# Substitutions in an antibody Fv against a Xanthomonadales transcriptional regulator

The target, a transcriptional regulator from Xanthomonadales (possibly one domain of it): MTNKDSLKKAISLAGGQRRLAAALGIKQPSISEWLKRGQVPVERVARVTQITGMTREELRPDIFGLGEPMDRKRGKAA

The starting Fv, numbered sequentially along its heavy (H:) and light (L:) chains, with target residues left unprefixed: VH: EVQLVESGGGLVQPGGSLRLSCEASEITFNVLWDNWVRQAPGKGLEWVSIIYDEENIKYADSVKGRFTISRDNSKNTMYLQMNSLRAEDTAVYYCARARGGVPFAFWGQGTLVTVSS VL: QSVLTQPPSVSAAPGQKVTISCSGSSSNIGDDGVSWYQQLPGTAPKLLIYDNSKRASGIPDRFSGSKSGTSATLGITGLQTGDEADYYCGTFDGSSSTEVFGGGTKLTVL

Predicted structure:
């Protein structure tokens, strides 16, 4: 699943961009900017996982996905 | 299948308080959004409140300042603390849980609140 | 007054078709998906349709939904006496950032 596909899934699970923005406590144009970049910003991943039930590995596989030793300690701000 | 069960309804005098509970039969991992919706006798549905999380809560204007929604995820239970109750708050109160982009995908059977002298 | 406008009542005979309208604005139906709910007498509401036209699990295909501009329509074909209920539309309203319902439509099956 690409980062853009994961963002689209998150939007769908939230019921649309406006509902996702409301659930995050942010304005809808921020979600439009995420779509232009094709990803959920890394600083928003934790909140989006709580809202959607998606894993951080699903949302940003480029950061939290495959096989990096640092990823196991991600909660400590490497 | 999620089952939602409301409790805590009853008869209360104007100015009084009640606390409603909504217990879910299981955790829904794709959704943490819970709503209260009420229906006055013979009337339509009125959205009351939603909790996205403990720091992101919305209320209908008619209840702001008097009602407080909260949730204990460890018990899979949502609450509605209702203070300064008025006759117009008389209604069946439903809890409703979101799923798949729909805020009211699952509904409880409701609990009646009657505000009367 | 409801943000979304529905007719107060509609009626038709068993086996016939009925439609129920829901009128809103660009701040809600125009930009957001519409859901429809059935409330049988004495029961809680039940989801019928979401995202304008998608049927909830277990809902027969004689229930359908559509949206055009700022209006939505619930269609029910092959009417049965058990369809006699109140029907509500609902959607997200962007101007208030809240969920809103229509005023409801009572369907009578004669």
């Amino acid at each position: 699943m690409t980062n853009k596909d994961s963002l689209k899934k998150a939007i769908s699970l939230a019921g649309g961009q406006r509902r996702l923005a409301a659930a995050l406590g942010i304005k809808q144009p921020s979600i439009s900017e995420w779509l232009k970049r094709g990803q959920v910003p890394v600083e928003r991943v934790a909140r989006v996982t709580q809202i959607t039930g998606m894993t951080r590995e699903e949302l940003r596989p480029d950061i939290f996905g495959l096989g990096e030793p640092m990823d196991r300690k991600r909660g400590k701000a490497a | 299948e999620v089952q939602l069960v409301e409790s805590g309804g009853g008869l209360v005098q104007p100015g009084g308080s009640l606390r409603l509970s909504c217990e879910a039969s299981e955790i829904t991992f794709n959704v943490l959004w819970d709503n209260w919706v009420r229906q006055a006798p013979g009337k339509g549905l009125e959205w009351v409140s939603i909790i996205y999380d403990e720091e992101n809560i919305k209320y209908a204007d008619s209840v702001k300042g008097r009602f407080t929604i909260s949730r204990d995820n460890s018990k899979n239970t949502m609450y509605l603390q209702m203070n300064s109750l008025r006759a117009e708050d008389t209604a069946v109160y439903y809890c409703a849980r979101a799923r798949g982009g729909v805020p009211f995908a699952f509904w409880g059977q409701g609990t009646l609140v009657t505000v009367s002298s | 007054q409801s943000v979304l406008t529905q007719p107060p009542s509609v009626s038709a005979a068993p086996g016939q078709k009925v439609t129920i309208s829901c009128s809103g604005s660009s701040s809600n139906i125009g930009d957001d998906g519409v859901s429809w709910y059935q409330q049988l007498p004495g029961t809680a509401p039940k989801l019928l349709i979401y995202d304008n036209s998608k049927r909830a699990s277990g809902i027969p295909d004689r229930f359908s939904g559509s949206k055009s501009g700022t209006s939505a329509t619930l269609g029910i074909t092959g009417l049965q006496t058990g369809d006699e209920a109140d029907y509500y539309c609902g959607t997200f309203d962007g101007s208030s950032s809240t969920e809103v319902f229509g005023g409801g439509t009572k369907l009578t099956v004669l």

Nothing here is measured: every structure and every effect on binding is a model's prediction.

Mutant 1. The substitutions are L:glycine 33 to tryptophan and L:glutamate 99 to glutamine. In the parent, the best design so far, L:Gly33 (CDR-L1) grazes Arg19 and L:Glu99 (CDR-L3) forms a salt bridge with it. Compared with the parent, this mutant is predicted to bind far more weakly. No reliable pose emerges; added bulk, lost charge or both could be responsible.

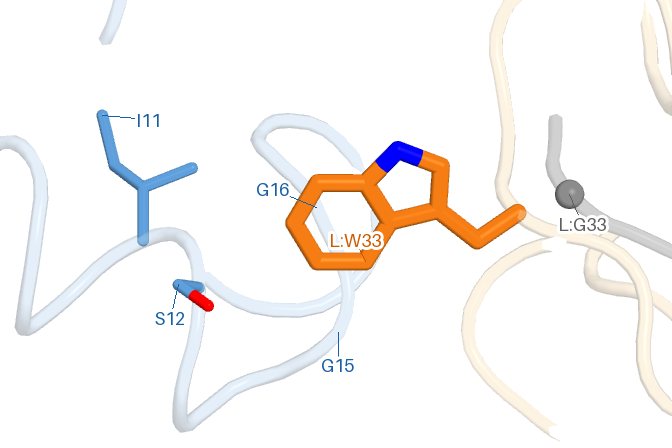
L:glycine 33 to tryptophan near Ser12, Gly15 and Gly16, with old side chains gray, new ones orange and the target blue. Dashes in these pictures mark polar contacts in a single prediction; the description keeps to bonds found in a majority of the models.

Mutant 2. In CDR-H3, H:glycine 100 goes to glutamate and H:glycine 101 to serine. H:Gly100 brushes Ser12 and Leu13, while H:Gly101 hydrogen-bonds to Leu13, backbone to backbone. The pair loosens the predicted hold on the target. Both new residues only skim the surface, and the hydrogen bond disappears. The loop may need glycine's conformational freedom to reach this helix.

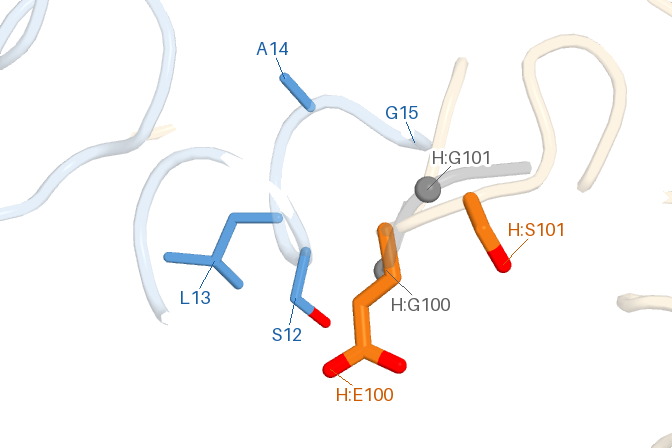
H:glycine 100 to glutamate and H:glycine 101 to serine, near Ser12, Leu13, Ala14 and Gly15.

Mutant 3. Here we examine H:lysine 58 to tyrosine and L:glutamate 99 to aspartate. H:Lys58 (CDR-H2) has no lasting contact, and L:Glu99 pairs with Arg19. Predicted binding is enhanced, and this mutant becomes the parent. H:Tyr58 lies against Ala22 and hydrogen-bonds to its backbone, while L:Asp99 keeps the salt bridge. H:Tyr52 gains packing and a hydrogen bond with Arg19, though some neighboring contacts are lost. A ring plausibly suits the small alanine, and the shorter acid may also help.

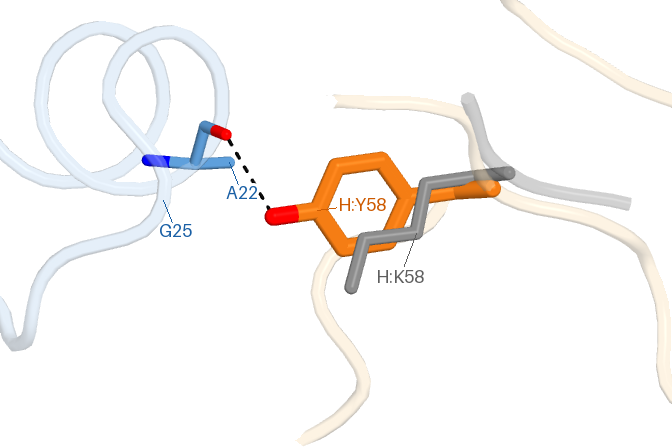
H:lysine 58 to tyrosine, with Ala22 and Gly25.

Mutant 4. We take H:tryptophan 33 to phenylalanine and H:aspartate 53 to leucine. H:Trp33 (CDR-H1) rests on Ala14, Arg19 and Ile51 and hydrogen-bonds to the Ile51 backbone; H:Asp53 (CDR-H2) forms a salt bridge with Arg47. Our calculations indicate that the pair disfavors complex formation. H:Phe33 contacts Ala23 and Ile51, H:Leu53 contacts Gln50 and Ile51, and H:Tyr52 lets go of Arg19. Nonpolar packing apparently cannot repay the lost polar interactions.

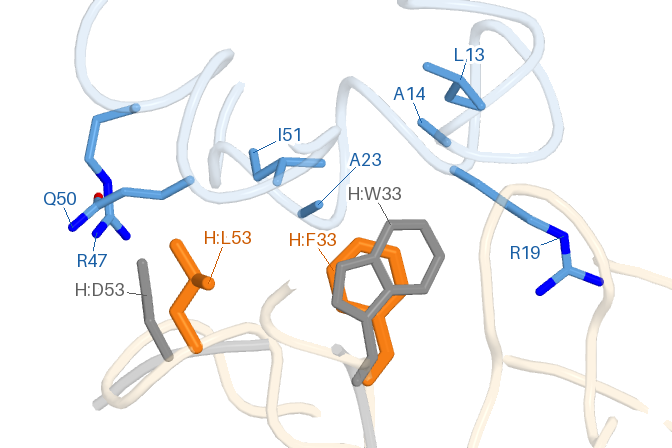
H:tryptophan 33 to phenylalanine and H:aspartate 53 to leucine, among Ala14, Arg19, Ala23, Arg47 and Ile51.

Mutant 5. This combines H:asparagine 30 to leucine with H:glycine 100 to lysine. H:Asn30 (CDR-H1) only brushes Gln50, as H:Gly100 does Ser12 and Leu13. In this model, the Fv appears no better or worse at binding, so the parent stays. Both new side chains remain at the fringe, which probably explains the tolerance.

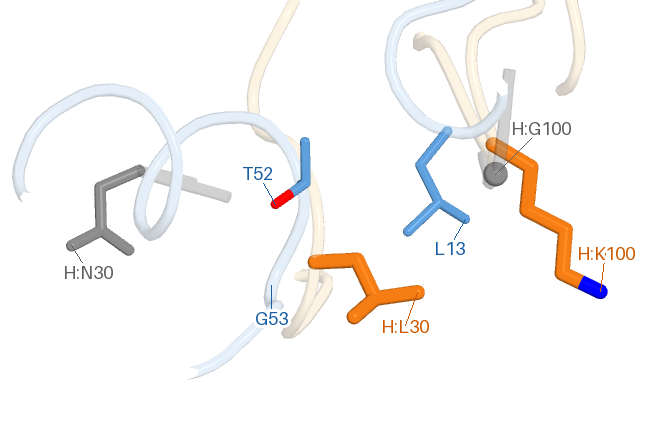
H:asparagine 30 to leucine and H:glycine 100 to lysine, with Leu13, Thr52 and Gly53.

Mutant 6. The changes are L:aspartate 32 to glutamate and L:aspartate 99 to asparagine. These acids form salt bridges with Arg18 and Arg19, respectively. Against the parent, the mutant is expected to bind more weakly. L:Glu32 keeps its charge but merely grazes Arg18, and L:Asn99 offers Arg19 only a neutral hydrogen bond. Both the reach and the charge of an acid seem to matter.

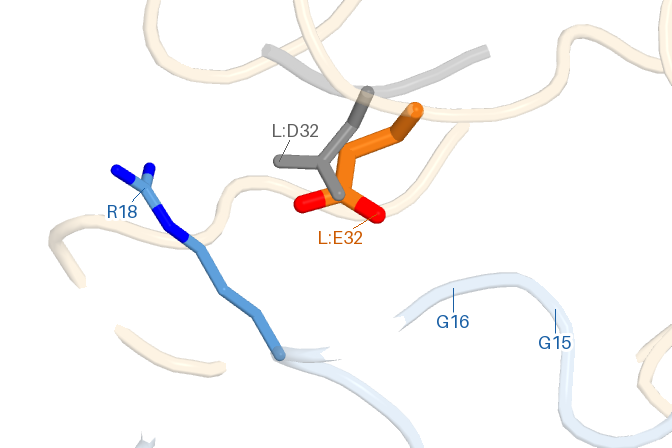
L:aspartate 32 to glutamate, with Gly15, Gly16 and Arg18.

Mutant 7. We change H:glycine 101 to tyrosine and L:phenylalanine 92 to asparagine. The glycine bonds to the Leu13 backbone, and L:Phe92 (CDR-L3) lies against Arg18 and Arg19. These substitutions leave the modelled grip much looser, with no dependable pose. Tyrosine may crowd the close backbone approach, while asparagine lacks a flat ring for the arginines to lean on.

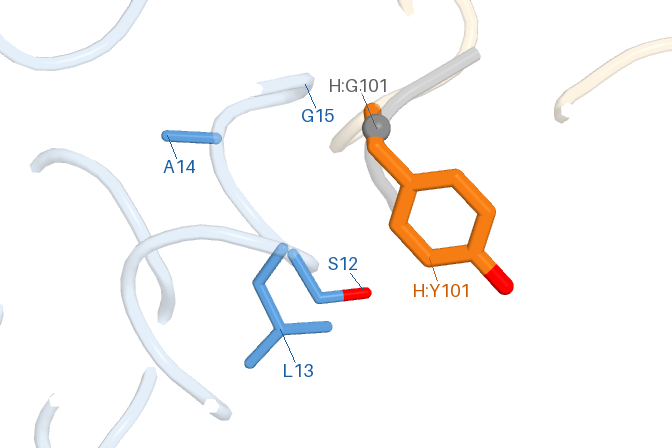
H:glycine 101 to tyrosine, with Ser12, Leu13, Ala14 and Gly15.

Mutant 8. Consider H:asparagine 56 to serine and H:alanine 98 to asparagine. H:Asn56 (CDR-H2) sits on Ala23 and hydrogen-bonds to the Ala23 and Gly25 backbones; H:Ala98 (CDR-H3) makes no persistent contact. Computed binding is enhanced, and both substitutions enter the parent. H:Ser56 preserves those contacts and adds a hydrogen bond to Arg47, against which H:Glu55 now packs. H:Asn98 only brushes Arg19, so the compact serine is the likelier contributor, though neither is tested alone.

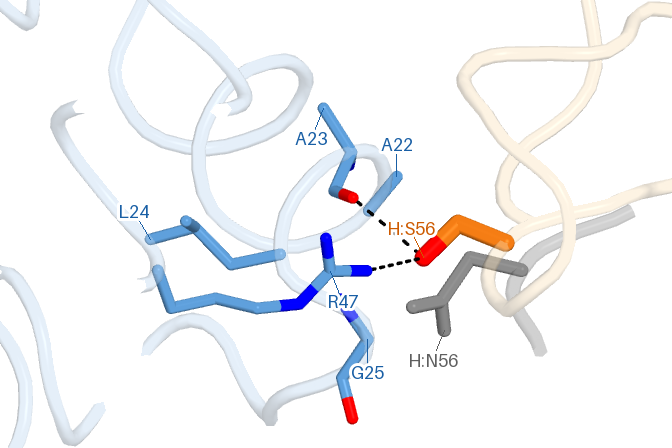
H:asparagine 56 to serine, with Ala22, Ala23, Gly25 and Arg47.

Mutant 9. The substitutions are H:tyrosine 58 to tryptophan and L:serine 26 to phenylalanine. The tyrosine packs and hydrogen-bonds at Ala22, while L:Ser26 (CDR-L1) grazes Arg18. The calculations indicate that this pair strongly disfavors the complex, and no convincing pose results. Tryptophan lacks tyrosine's hydroxyl, and either larger ring might fit poorly.

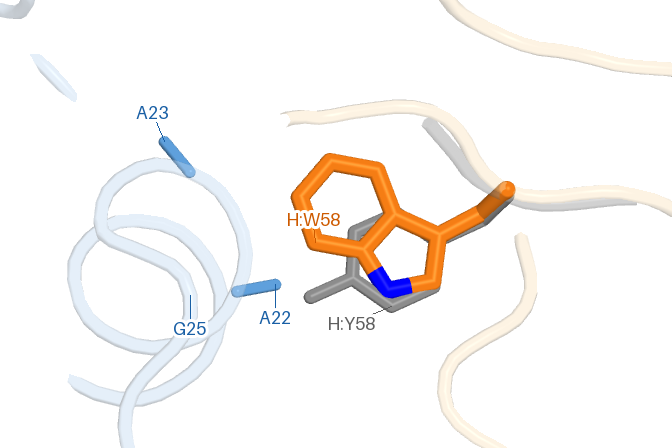
H:tyrosine 58 to tryptophan, overlaid on the parent's pose near Ala22, Ala23 and Gly25.

Mutant 10. In CDR-H2, H:aspartate 53 goes to asparagine and H:glutamate 55 to glycine. Both acids form salt bridges with Arg47. The modelled Fv appears worse at binding. H:Asn53 hydrogen-bonds to the Gln50 backbone instead, H:Gly55 makes only glancing contact, and H:Ser56 loses its bond to Arg47. As in mutant 4, Arg47 seems to need negative charge nearby.

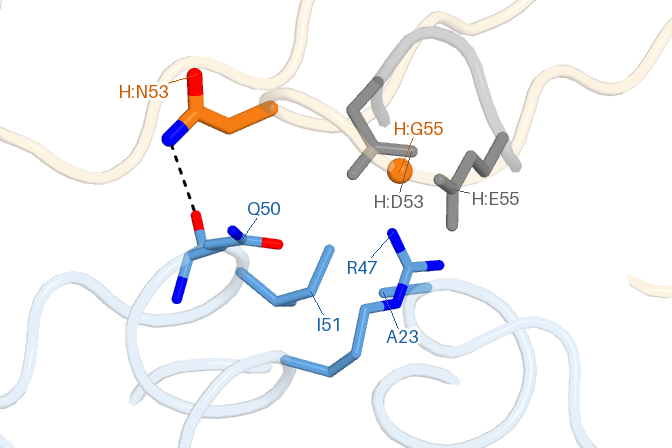
H:aspartate 53 to asparagine and H:glutamate 55 to glycine, with Ala23, Arg47, Gln50 and Ile51.

Mutant 11. H:tyrosine 58 to tryptophan now accompanies H:glycine 101 to proline. The original residues hydrogen-bond to the backbones of Ala22 and Leu13, respectively. Relative to the parent, predicted binding is far weaker, and no pose is trustworthy. Proline stiffens the loop and has no backbone NH to donate, but the tryptophan, shared with mutant 9, is also suspect.

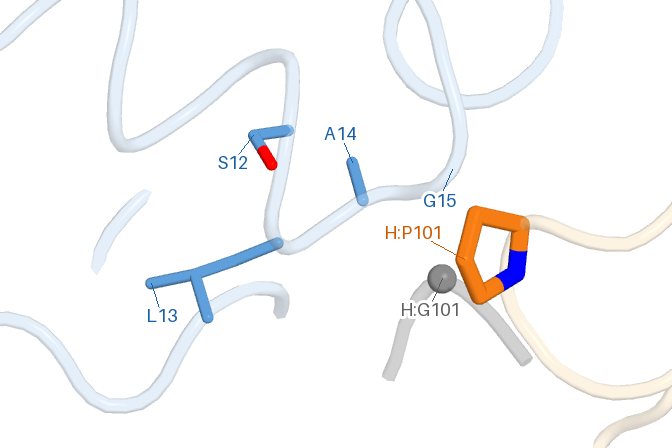
H:glycine 101 to proline, with Ser12, Leu13, Ala14 and Gly15.

Mutant 12. We pair H:glycine 100 to lysine with L:glycine 94 to arginine. H:Gly100 skims Leu13 and Ala14, and L:Gly94 (CDR-L3) skims Arg18. Together they leave the computed hold far looser, without a reliable pose. Since mutant 5 tolerates the lysine, suspicion falls on L:Arg94, which would put a bulky positive charge beside Arg18.

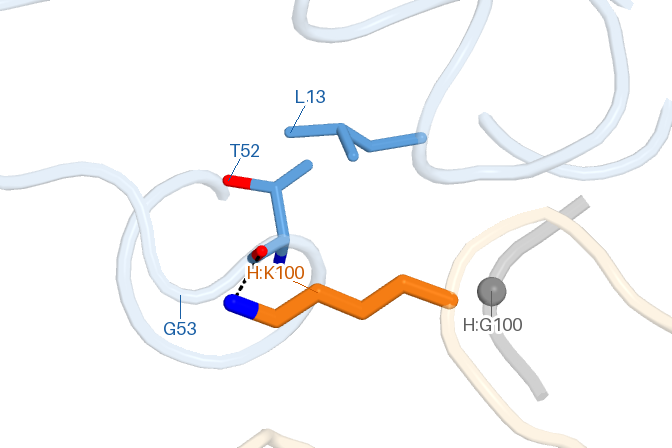
H:glycine 100 to lysine, with Leu13, Thr52 and Gly53.

Mutant 13. Here we examine H:tryptophan 33 to phenylalanine with L:glycine 94 to serine. The tryptophan covers Ala14, Arg19, Ala23 and Ile51, and the glycine brushes Arg18. Predicted binding is essentially unaffected, and the parent is retained. H:Phe33 keeps that packing except at Ala23; L:Ser94 settles against Arg18, while L:Ser27 loses its backbone hydrogen bond there. The smaller ring seems adequate, pointing to H:Leu53 as the trouble in mutant 4.

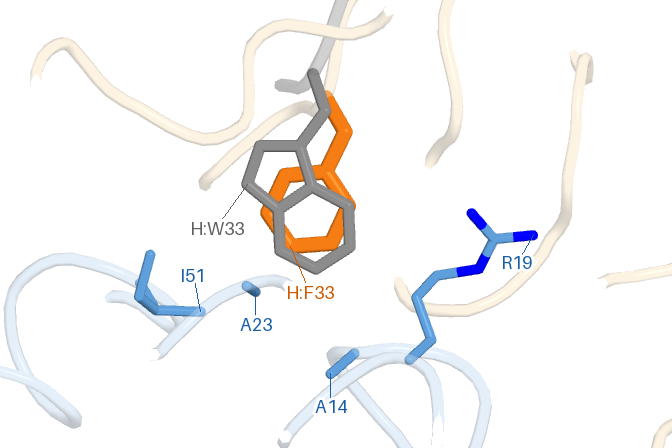
H:tryptophan 33 to phenylalanine, with Ala14, Arg19, Ala23 and Ile51.

Mutant 14. In CDR-L1, L:serine 27 goes to phenylalanine and L:aspartate 31 to tyrosine. The serine's backbone hydrogen-bonds to Arg18, and the aspartate adds packing and a salt bridge. Our calculations indicate that complex formation is strongly disfavored. L:Phe27 keeps the backbone bond and L:Tyr31 still packs, but the salt bridge goes, as does the H:Tyr52 bond to Arg19. Rings appear a poor replacement for charge here.

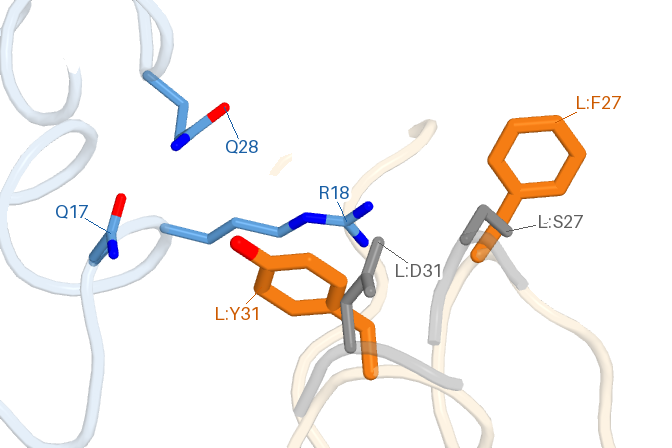
L:serine 27 to phenylalanine and L:aspartate 31 to tyrosine, with Gln17, Arg18 and Gln28.

Mutant 15. We change L:glycine 94 to methionine and L:serine 95 to threonine, both at the edge of Arg18. In this model, the Fv appears to bind less well. L:Met94 packs against Arg18, but L:Thr95 loses contact, and both H:Trp33 and H:Tyr52 disengage from Arg19. The added bulk may shift the Fv away from more valuable contacts.

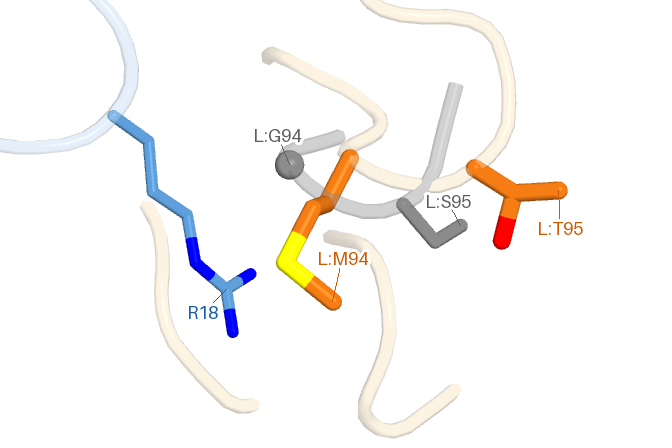
L:glycine 94 to methionine and L:serine 95 to threonine, beside Arg18.

Mutant 16. The substitutions are H:tyrosine 52 to asparagine and L:aspartate 99 to serine. H:Tyr52 (CDR-H2) spans Arg19, Ala22 and Ala23 and hydrogen-bonds to Arg19, which also pairs with L:Asp99. Compared with the parent, the mutant is predicted to bind much more weakly. No credible pose remains, probably because Arg19 loses an aromatic neighbor and its countercharge together.

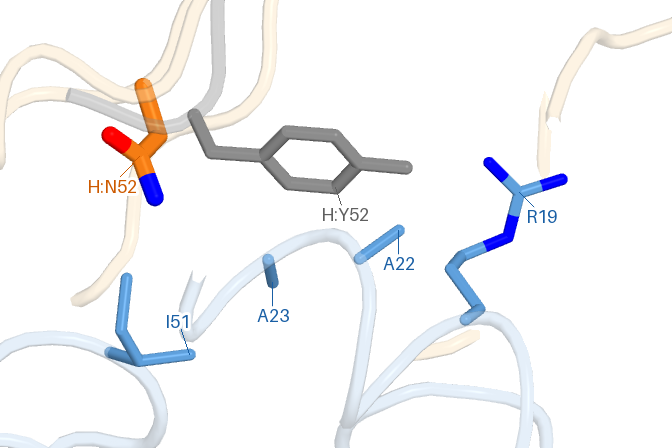
H:tyrosine 52 to asparagine, overlaid on the parent's pose near Arg19, Ala22, Ala23 and Ile51.

Mutant 17. This joins H:asparagine 30 to glycine with H:tryptophan 33 to phenylalanine. The asparagine grazes Thr52, and the tryptophan rests on Ala14, Arg19, Ala23 and Ile51. The pair tightens the predicted hold, and both are kept. H:Gly30 has no lasting contact, and H:Phe33 packs as in mutant 13. However, H:Val31 now reaches Leu13, and H:Asp53 packs against Ile51. Glycine may let CDR-H1 settle closer, although its effect is not isolated.

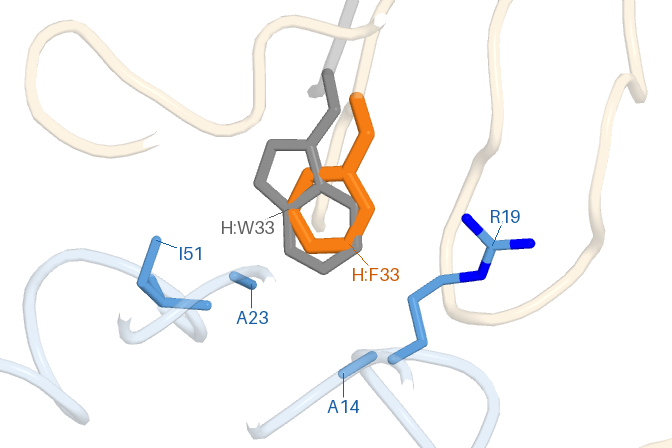
H:tryptophan 33 to phenylalanine, with Ala14, Arg19, Ala23 and Ile51.

Mutant 17 is the best design overall, with a confidently modelled interface and far better predicted binding than the start. It carries H:Gly30, H:Phe33, H:Ser56, H:Tyr58, H:Asn98 and L:Asp99.

Final sequence: VH: EVQLVESGGGLVQPGGSLRLSCEASEITFGVLFDNWVRQAPGKGLEWVSIIYDEESIYYADSVKGRFTISRDNSKNTMYLQMNSLRAEDTAVYYCARNRGGVPFAFWGQGTLVTVSS VL: QSVLTQPPSVSAAPGQKVTISCSGSSSNIGDDGVSWYQQLPGTAPKLLIYDNSKRASGIPDRFSGSKSGTSATLGITGLQTGDEADYYCGTFDGSSSTDVFGGGTKLTVL

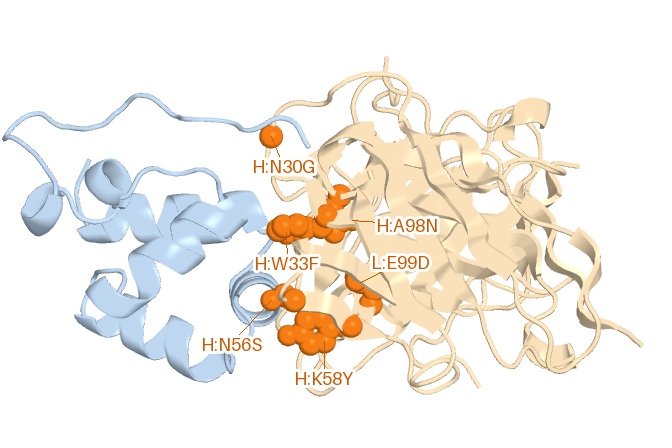
The final complex, with the target pale blue, the Fv pale orange and side chains differing from the start as orange spheres.

For this target, the predictions favor acids facing its helical arginines: L:Asp31 and L:Asp32 at Arg18, L:Asp99 at Arg19, and H:Asp53 and H:Glu55 at Arg47, supported by the small, polar H:Ser56. They favor aromatic rings over the alanines and arginine stems, with H:Tyr52 and H:Tyr58 adding hydrogen bonds to the packing of H:Phe33 and L:Phe92. H:Val31 covers Leu13 and Thr52, and H:101 is best left as glycine for its backbone bond to Leu13.

The predictions argue against neutralizing those acids, lengthening L:Asp32, putting tryptophan at H:58, or crowding CDR-L1 and L:94 with bulky or positive side chains. Because every mutant carries a pair of substitutions, these preferences for individual positions remain inferences.